# Edits to an antibody Fv directed at a Hyphomicrobiales transcriptional regulator

The starting design was an antibody Fv whose heavy and light chains both rested on a largely helical transcriptional regulator from Hyphomicrobiales.

Target sequence: MDGAANDPRTLRYVAEITRKLAKMLSRSRYHMLVYLLEMTAVEADSLADEQDPKRAPEPKRPQSSGG

Starting design: VH: EVQLVQSGAEVKKPGASVKVSCKASGFNITHYLMHWVRQRPGQGLEWIGWIDPEDGDTMFDPKFQGKARITVDASISTAYLELSRLRSDDTAVYYCSRTLFTYWGQGTLVTVSS VL: AVVMTQTPLSLPVTLGQPASISCKSSQSLLDDGGNAILNWFQQRPGQSPKRLIYLVSNRASGVPDRFSGSGSGTDFTLKISRVEAEDLGVYYCWQQYDGQNTFGQGTKLEIK

In silico complex, binder last:
């Protein structure tokens, strides 16, 4: 049962950590490594958005922030 | 839905300053760099710089260093671009965007005329 | 600083026909590992730009396979094998080097 591994909070943490790593290298000559870390952060957040219960169909609240 | 909503159009005289806002919704602004890009009439996109909302660090294209100031108020998920000593050739649409330009604001027209 | 030059600036097309857009950089974009950070963005009329191709030749999620990117060093190309109406708009190349970002001038894809 791997429900915890798919937790959107885990993906948010991955995004946060990889962005910090990209920032650590942001003024270095390792341009591709910075780019790949930034891409990883963006992808992790995108995946978390797809899994996030706040973005699932809303049974009670009329919010337009989903999507 | 990820959105970047910018403040309305501005008309300024040469020598003035302008401050454009970019409010983020649908994501945590502190997980991204926030970029500013301008597009002058009939021209392409020009990158201005970015801010890291987590620690306030910035980077700029050299031609905007000292002319542009980028700030953020993370408590209201809003980034700002301030331009000083405006000239007529600063007339442009100014866009905010986030890391790798995955989403863009709608743009803010700043017109500088005497 | 790196200058990105696109040609043509305006590209009239007939629907169903191929299109090709060139992007040239003023210096090599290759890093120490022989890779280049060169992306293409599509801006449809009235919309914000969106990522189309990343790292020269990789299609972003949801991008049709009629779009392809190629090139190396200083010369890069975006191709559309058969233009559809939804492809009309402006295409920008973009590069990142030393923390700096540069867009090309844009190529407007429009109906003849």
């Amino acid at each position: 049962m791997d429900g915890a591994a798919n937790d959107p909070r885990t993906l948010r943490y991955v995004a946060e950590i990889t962005r910090k790593l990209a920032k650590m290298l942001s003024r270095s000559r390792y341009h591709m490594l910075v780019y790949l870390l930034e891409m990883t952060a963006v992808e992790a957040d995108s995946l978390a958005d797809e899994q996030d219960p706040k973005r699932a169909p809303e049974p009670k609240r009329p919010q337009s922030s989903g999507g | 839905e990820v959105q970047l909503v910018q403040s309305g159009a501005e008309v300024k005289k040469p020598g003035a300053s302008v401050k454009v806002s970019c409010k983020a919704s649908g994501f945590n602004i502190t997980h991204y760099l926030m970029h500013w890009v301008r597009q002058r009439p009939g021209q392409g996109l020009e990158w201005i710089g970015w801010i890291d909302p987590e620690d306030g660090d910035t980077m700029f294209d050299p031609k905007f260093q000292g002319k542009a100031r980028i700030t953020v108020d993370a408590s209201i998920s809003t980034a700002y671009l301030e331009l000083s000593r405006l000239r007529s050739d600063d007339t442009a649409v100014y866009y905010c965007s986030r890391t790798l330009f995955t989403y863009w604001g709608q743009g803010t027209l700043v017109t500088v005329s005497s | 600083a790196v200058v990105m030059t696109q040609t043509p600036l305006s590209l009239p097309v007939t629907l169903g026909q191929p299109a090709s857009i060139s992007c040239k950089s003023s210096q090599s974009l290759l890093d120490d590992g022989g890779n280049a950070i060169l992306n293409w963005f599509q801006q449809r009329p009235g919309q914000s730009p969106k990522r189309l191709i990343y790292l020269v030749s990789n299609r972003a999620s949801g991008v049709p396979d009629r779009f392809s990117g190629s090139g190396s060093g200083t010369d890069f190309t975006l191709k559309i094998s058969r233009v559809e109406a939804e492809d009309l708009g402006v295409y920008y190349c973009w590069q990142q080097y030393d923390g700096q970002n540069t867009f090309g001038q844009g190529t407007k894809l429009e109906i003849k």

Residues are numbered sequentially along each chain, not by an antibody scheme. All structures and effects were computed, and none was measured experimentally.

Acidic residues of heavy CDR-H2 faced target Arg19, Lys20, Lys23 and Arg27, while heavy Tyr32 hydrogen-bonded to target Asp45. Heavy Leu100 and the light chain covered a more hydrophobic stretch comprising target His31, Met32, Tyr35 and Met39. Each step modified the current lead, the best design to that point.

## 1. Heavy G26E and F27G

The heavy G26E/F27G variant was predicted to be a worse binder than the starting design. Neither original residue had steady target contact, and the variant could not be placed with confidence. Phe27 commonly supports CDR-H1 from within, so its removal may have loosened the loop.

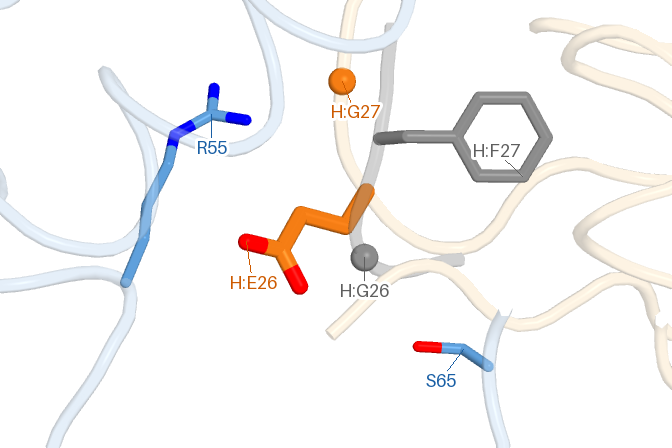
Heavy G26E and F27G with target Arg55 and Ser65, showing old side chains in gray, new ones in orange and target residues in blue. Here and below, any dashes link polar atoms that lie close in one sampled model; the text goes by what most predictions agree on, which may be fewer bonds.

## 2. Light N39R

With light N39R, the modelled association seemed to deteriorate. Asn39 had hydrogen-bonded to target Tyr35, whereas arginine only lay against it, and light Trp94 lost contact with the same ring. A short polar side chain apparently fitted this space better than a long, charged one.

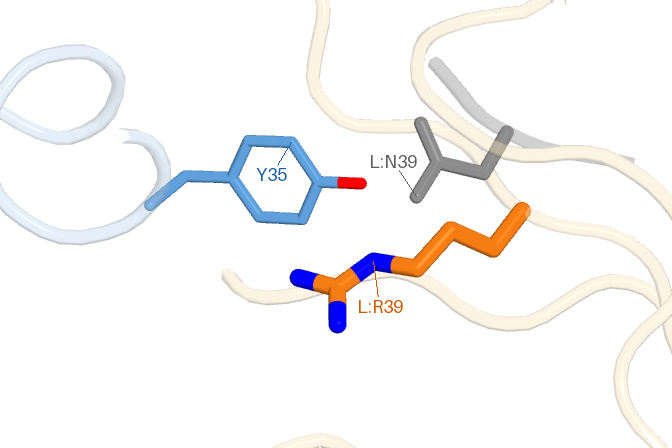
Light N39R with target Tyr35.

## 3. Heavy T30Q and T99N

Following heavy T30Q and T99N, the Fv was expected to bind less tightly. Position 30 lost its backbone hydrogen bond to target Arg19, and Asn99 only grazed target Glu38, against which threonine had rested. The pose shifted, and CDR-H2 gave up contacts with target Arg19 and Lys23. Either edit could have been responsible.

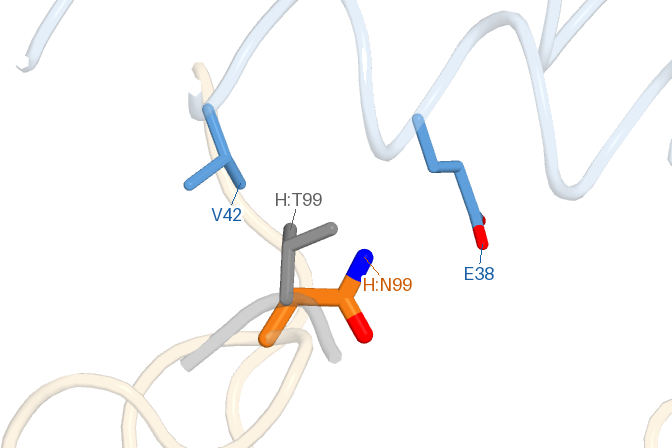
Heavy T99N with target Glu38 and Val42.

## 4. Heavy G26H and F27Q

The heavy G26H/F27Q variant was a worse predicted binder than the current lead. Neither position engaged the target before or after, yet heavy Thr30, His31 and Glu54 all lost bonds to target Arg19. As in step 1, the native pair may have been needed to shape CDR-H1.

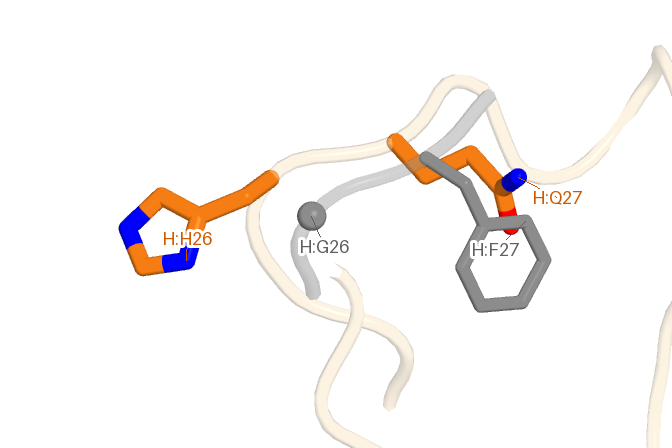
Heavy G26H and F27Q, with the old binder laid onto the new pose and no target residue close enough to draw.

## 5. Heavy D55Q

With heavy D55Q, the computed association deteriorated sharply. Asp55 had formed a salt bridge with target Lys23, which neutral glutamine cannot reproduce. The variant had no reliable pose, so the importance of that charge was an inference.

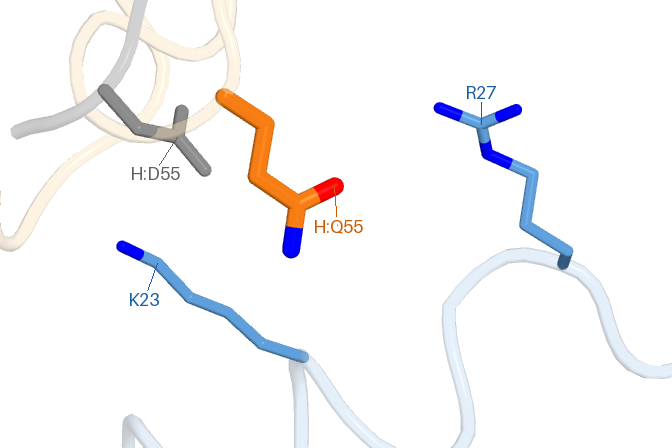
Heavy D55Q with target Lys23 and Arg27.

## 6. Light I37V and D98Y

Following light I37V and D98Y, the Fv was expected to bind more tightly, and this variant became the current lead. Val37 kept contact with target Met32 and Tyr35 but not His31. Tyr98 gave up the backbone hydrogen bond from Asp98 to target His31 and spread across target Ser28, Arg29 and His31.

Elsewhere, heavy His31 gained a hydrogen bond to target Asp45 and light Arg51 one to target Tyr35, while heavy Asp57 and Thr58 released target Arg27. The broad aromatic ring plausibly helped, although the edits were not separated.

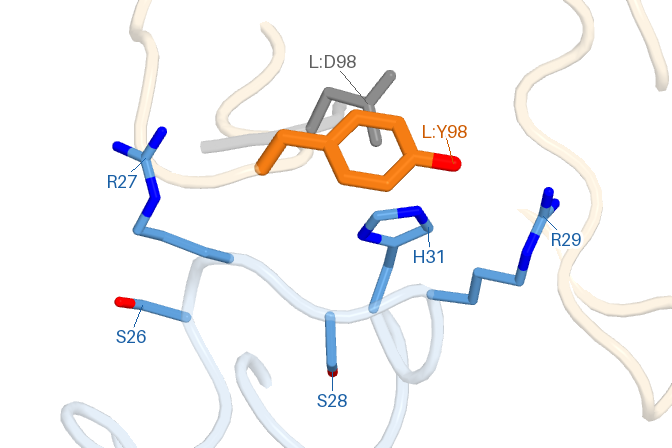
Light D98Y with target Ser26, Arg27, Ser28, Arg29 and His31.

## 7. Light G99L

The light G99L variant was predicted to be a far worse binder than the current lead. Gly99 had made a backbone-to-backbone hydrogen bond with target Ser26. Leucine replaced it with packing against target Ser26 and Val34, suggesting that a side chain here obstructed the close approach of the backbones.

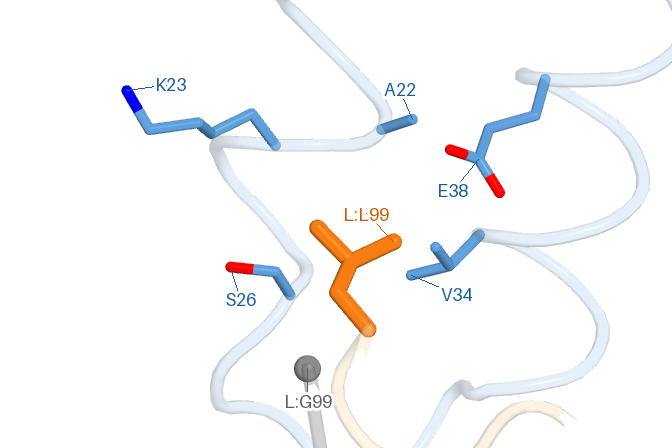
Light G99L with target Ala22, Lys23, Ser26, Val34 and Glu38.

## 8. Heavy H31S

With heavy H31S, the modelled association seemed to improve, and the edit joined the current lead. Serine kept the backbone hydrogen bond to target Arg19 but dropped the histidine's contacts with target Asp45. The pose shifted, heavy Asp57 and Thr58 recovered target Arg27, and heavy Thr102 met target Val42. The smaller side chain may have let the heavy chain settle more favorably.

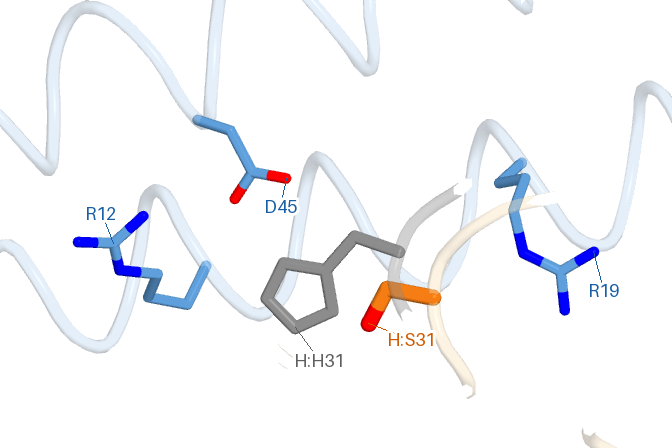
Heavy H31S with target Arg12, Arg19 and Asp45.

## 9. Heavy Y32Q

Following heavy Y32Q, the Fv was expected to bind less tightly. Tyr32 had both leaned on and hydrogen-bonded to target Asp45, whereas glutamine merely brushed the area. In the shifted pose, CDR-H2 gained salt bridges to target Lys20 but lost bonds to target Arg27. The tyrosine's reach and rigidity probably steadied this edge.

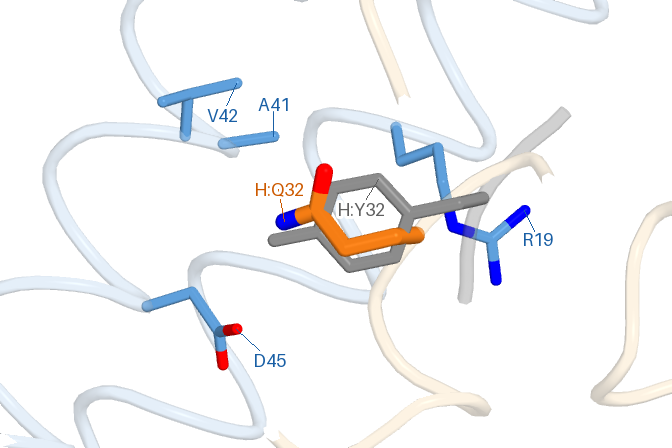
Heavy Y32Q with target Arg19, Ala41, Val42 and Asp45.

## 10. Heavy L33Y and T102Q

The heavy L33Y/T102Q variant was a worse predicted binder than the current lead. Tyr33 pressed against target Lys23, which leucine had scarcely reached, but Gln102 largely lost the threonine's contact with target Val42. The pose moved, and light Tyr54 left target Tyr35. The larger residues may have disturbed the fit, singly or together.

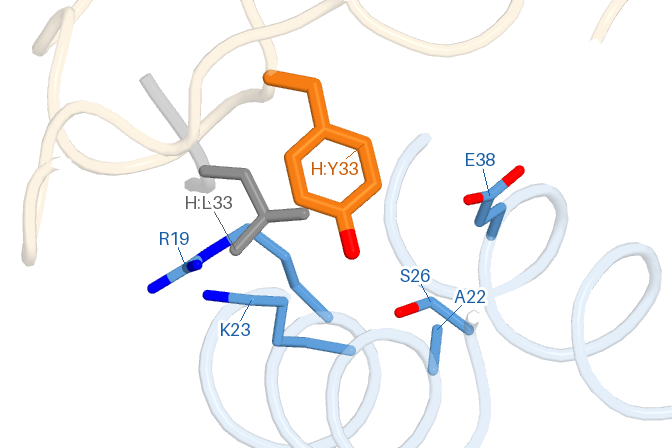
Heavy L33Y with target Arg19, Ala22, Lys23, Ser26 and Glu38.

## 11. Heavy S31D and light N35L

With heavy S31D and light N35L, the computed association seemed to deteriorate. Heavy position 31 kept its backbone bond to target Arg19, and light position 35 stayed against target Met32. Light Trp94 gained contact with target Tyr35 as light Tyr54 lost it. These changes did not clearly explain the result.

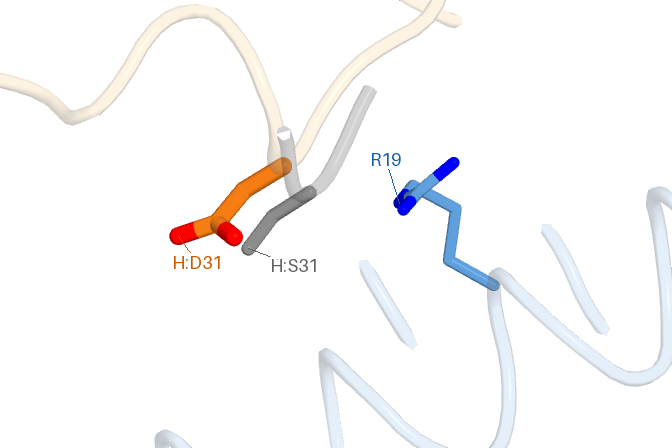
Heavy S31D with target Arg19.

## 12. Heavy D57G and light A36S

Following heavy D57G and light A36S, the Fv was expected to bind much less tightly. Glycine removed the salt bridges from Asp57 to target Lys23 and Arg27, and heavy Thr58 lost its backbone bond to the latter as the pose shifted. Light position 36 remained marginal to target Met32, making the missing carboxylate the likelier cause.

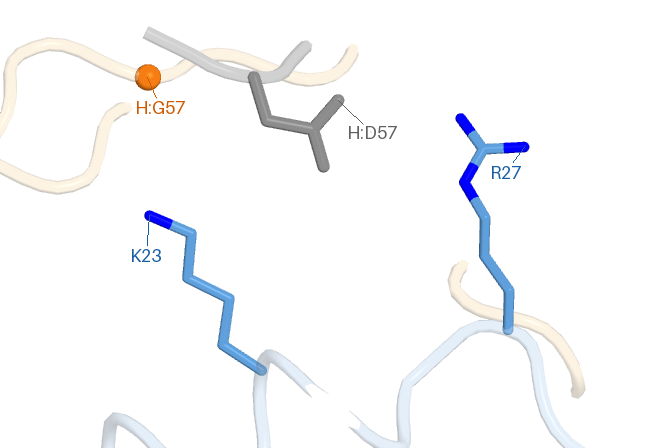
Heavy D57G with target Lys23 and Arg27.

## 13. Heavy Y32D and light Y98G

The heavy Y32D/light Y98G variant was predicted to be a far worse binder than the current lead. Heavy Asp32 abandoned target Asp45 for a salt bridge with target Arg19, which lost its bonds to heavy Ser31 and Asp52. Light Gly98 only skimmed the target loop that tyrosine had covered. Both changes may have contributed.

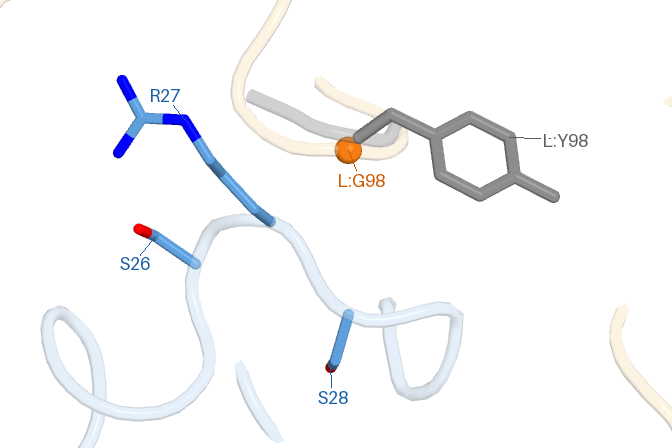
Light Y98G with target Ser26, Arg27 and Ser28, with the old binder laid onto the new pose.

## 14. Heavy S31E and light G99T

With heavy S31E and light G99T, the modelled association deteriorated markedly. Heavy Glu31 added a salt bridge to target Arg19 but sat near the like charge of target Asp45. In the shifted pose, heavy Asp52 and Glu54 lost salt bridges to target Arg19 and Lys20, respectively. Light Thr99 rested on target Arg27 and forfeited the backbone bond to target Ser26, echoing step 7, though neither edit was isolated.

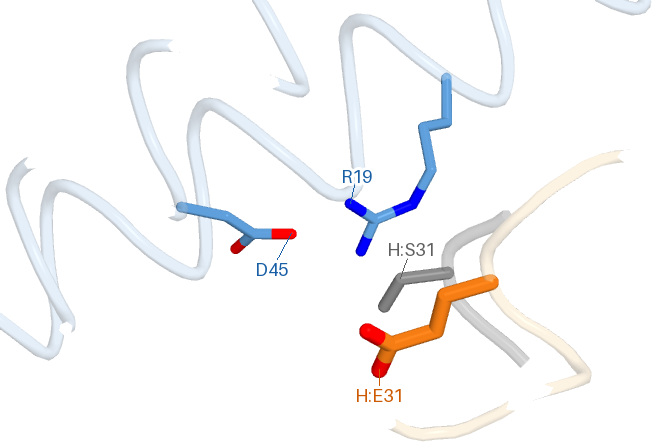
Heavy S31E with target Arg19 and Asp45.

## 15. Heavy D52L and L100I

Following heavy D52L and L100I, the Fv was expected to bind far less tightly. Leu52 still lay against target Lys23 but could not reproduce the aspartate's salt bridges to it and to target Arg19. Ile100 retained contact with target Tyr35, Glu38 and Met39 and added Val42, so the lost charge was the more plausible cause.

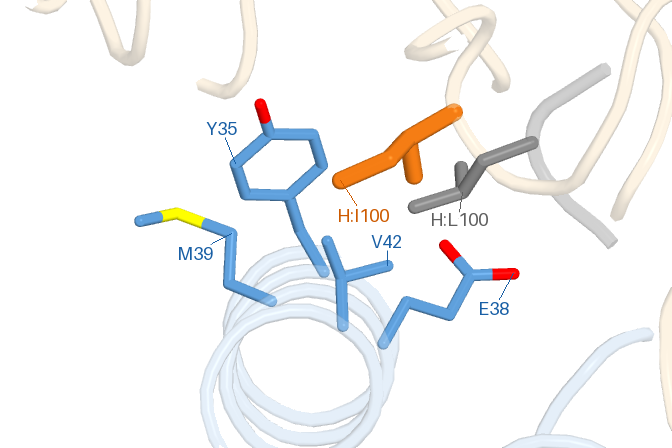
Heavy L100I with target Tyr35, Glu38, Met39 and Val42.

## 16. Light Y98Q

The light Y98Q variant was a worse predicted binder than the current lead. Glutamine lay against target Arg27 instead of covering target Ser28, Arg29 and His31. New contacts from light Leu29 and Tyr97 did not compensate, supporting a contribution from the aromatic ring in step 6.

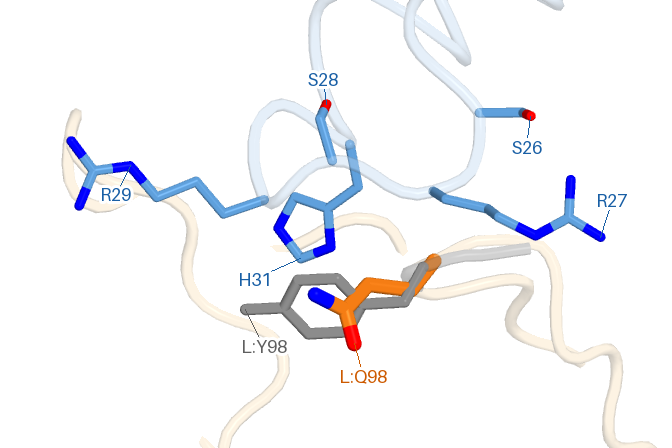
Light Y98Q with target Ser26, Arg27, Ser28, Arg29 and His31.

## What the target wants from a binder

The best design came from step 8 and carried heavy H31S with light I37V and D98Y. It was predicted to bind far better than the starting design, with moderate confidence in its modelled interface.

Final design: VH: EVQLVQSGAEVKKPGASVKVSCKASGFNITSYLMHWVRQRPGQGLEWIGWIDPEDGDTMFDPKFQGKARITVDASISTAYLELSRLRSDDTAVYYCSRTLFTYWGQGTLVTVSS VL: AVVMTQTPLSLPVTLGQPASISCKSSQSLLDDGGNAVLNWFQQRPGQSPKRLIYLVSNRASGVPDRFSGSGSGTDFTLKISRVEAEDLGVYYCWQQYYGQNTFGQGTKLEIK

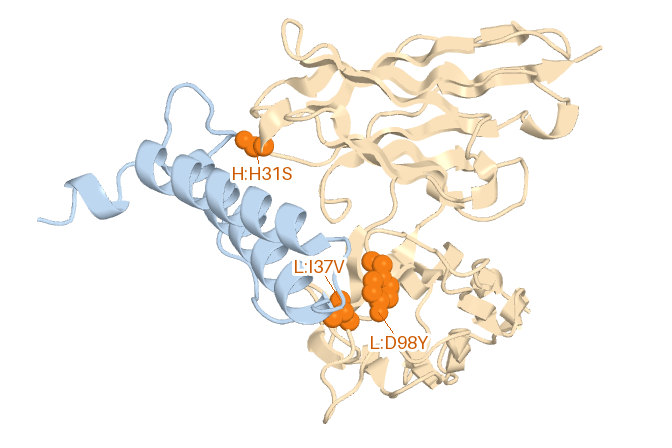
The whole final complex, with the target in pale blue, the binder in pale orange and side chains that differ from the start as orange spheres.

The predictions favored carboxylates at heavy positions 52, 54, 55 and 57, facing target Arg19, Lys20, Lys23 and Arg27, although only position 55 was tested alone. They also favored a small serine at heavy 31 and a tyrosine at heavy 32 reaching target Asp45. Heavy Leu100 and light Val37 and Leu55 supplied nonpolar packing around target Tyr35, with light Asn39 providing a hydrogen bond. At the target loop, the preferred arrangement was tyrosine at light 98 beside glycine at light 99, whose backbone paired with target Ser26.

The predictions argued against neutralizing CDR-H2, removing either of those tyrosines, placing arginine at light 39 or adding a side chain at light 99. Variants with an acid at heavy 31, or with heavy Gly26 and Phe27 replaced, also fared worse, though always with paired edits. New salt bridges were not enough in the variants that gave up established contacts to form them.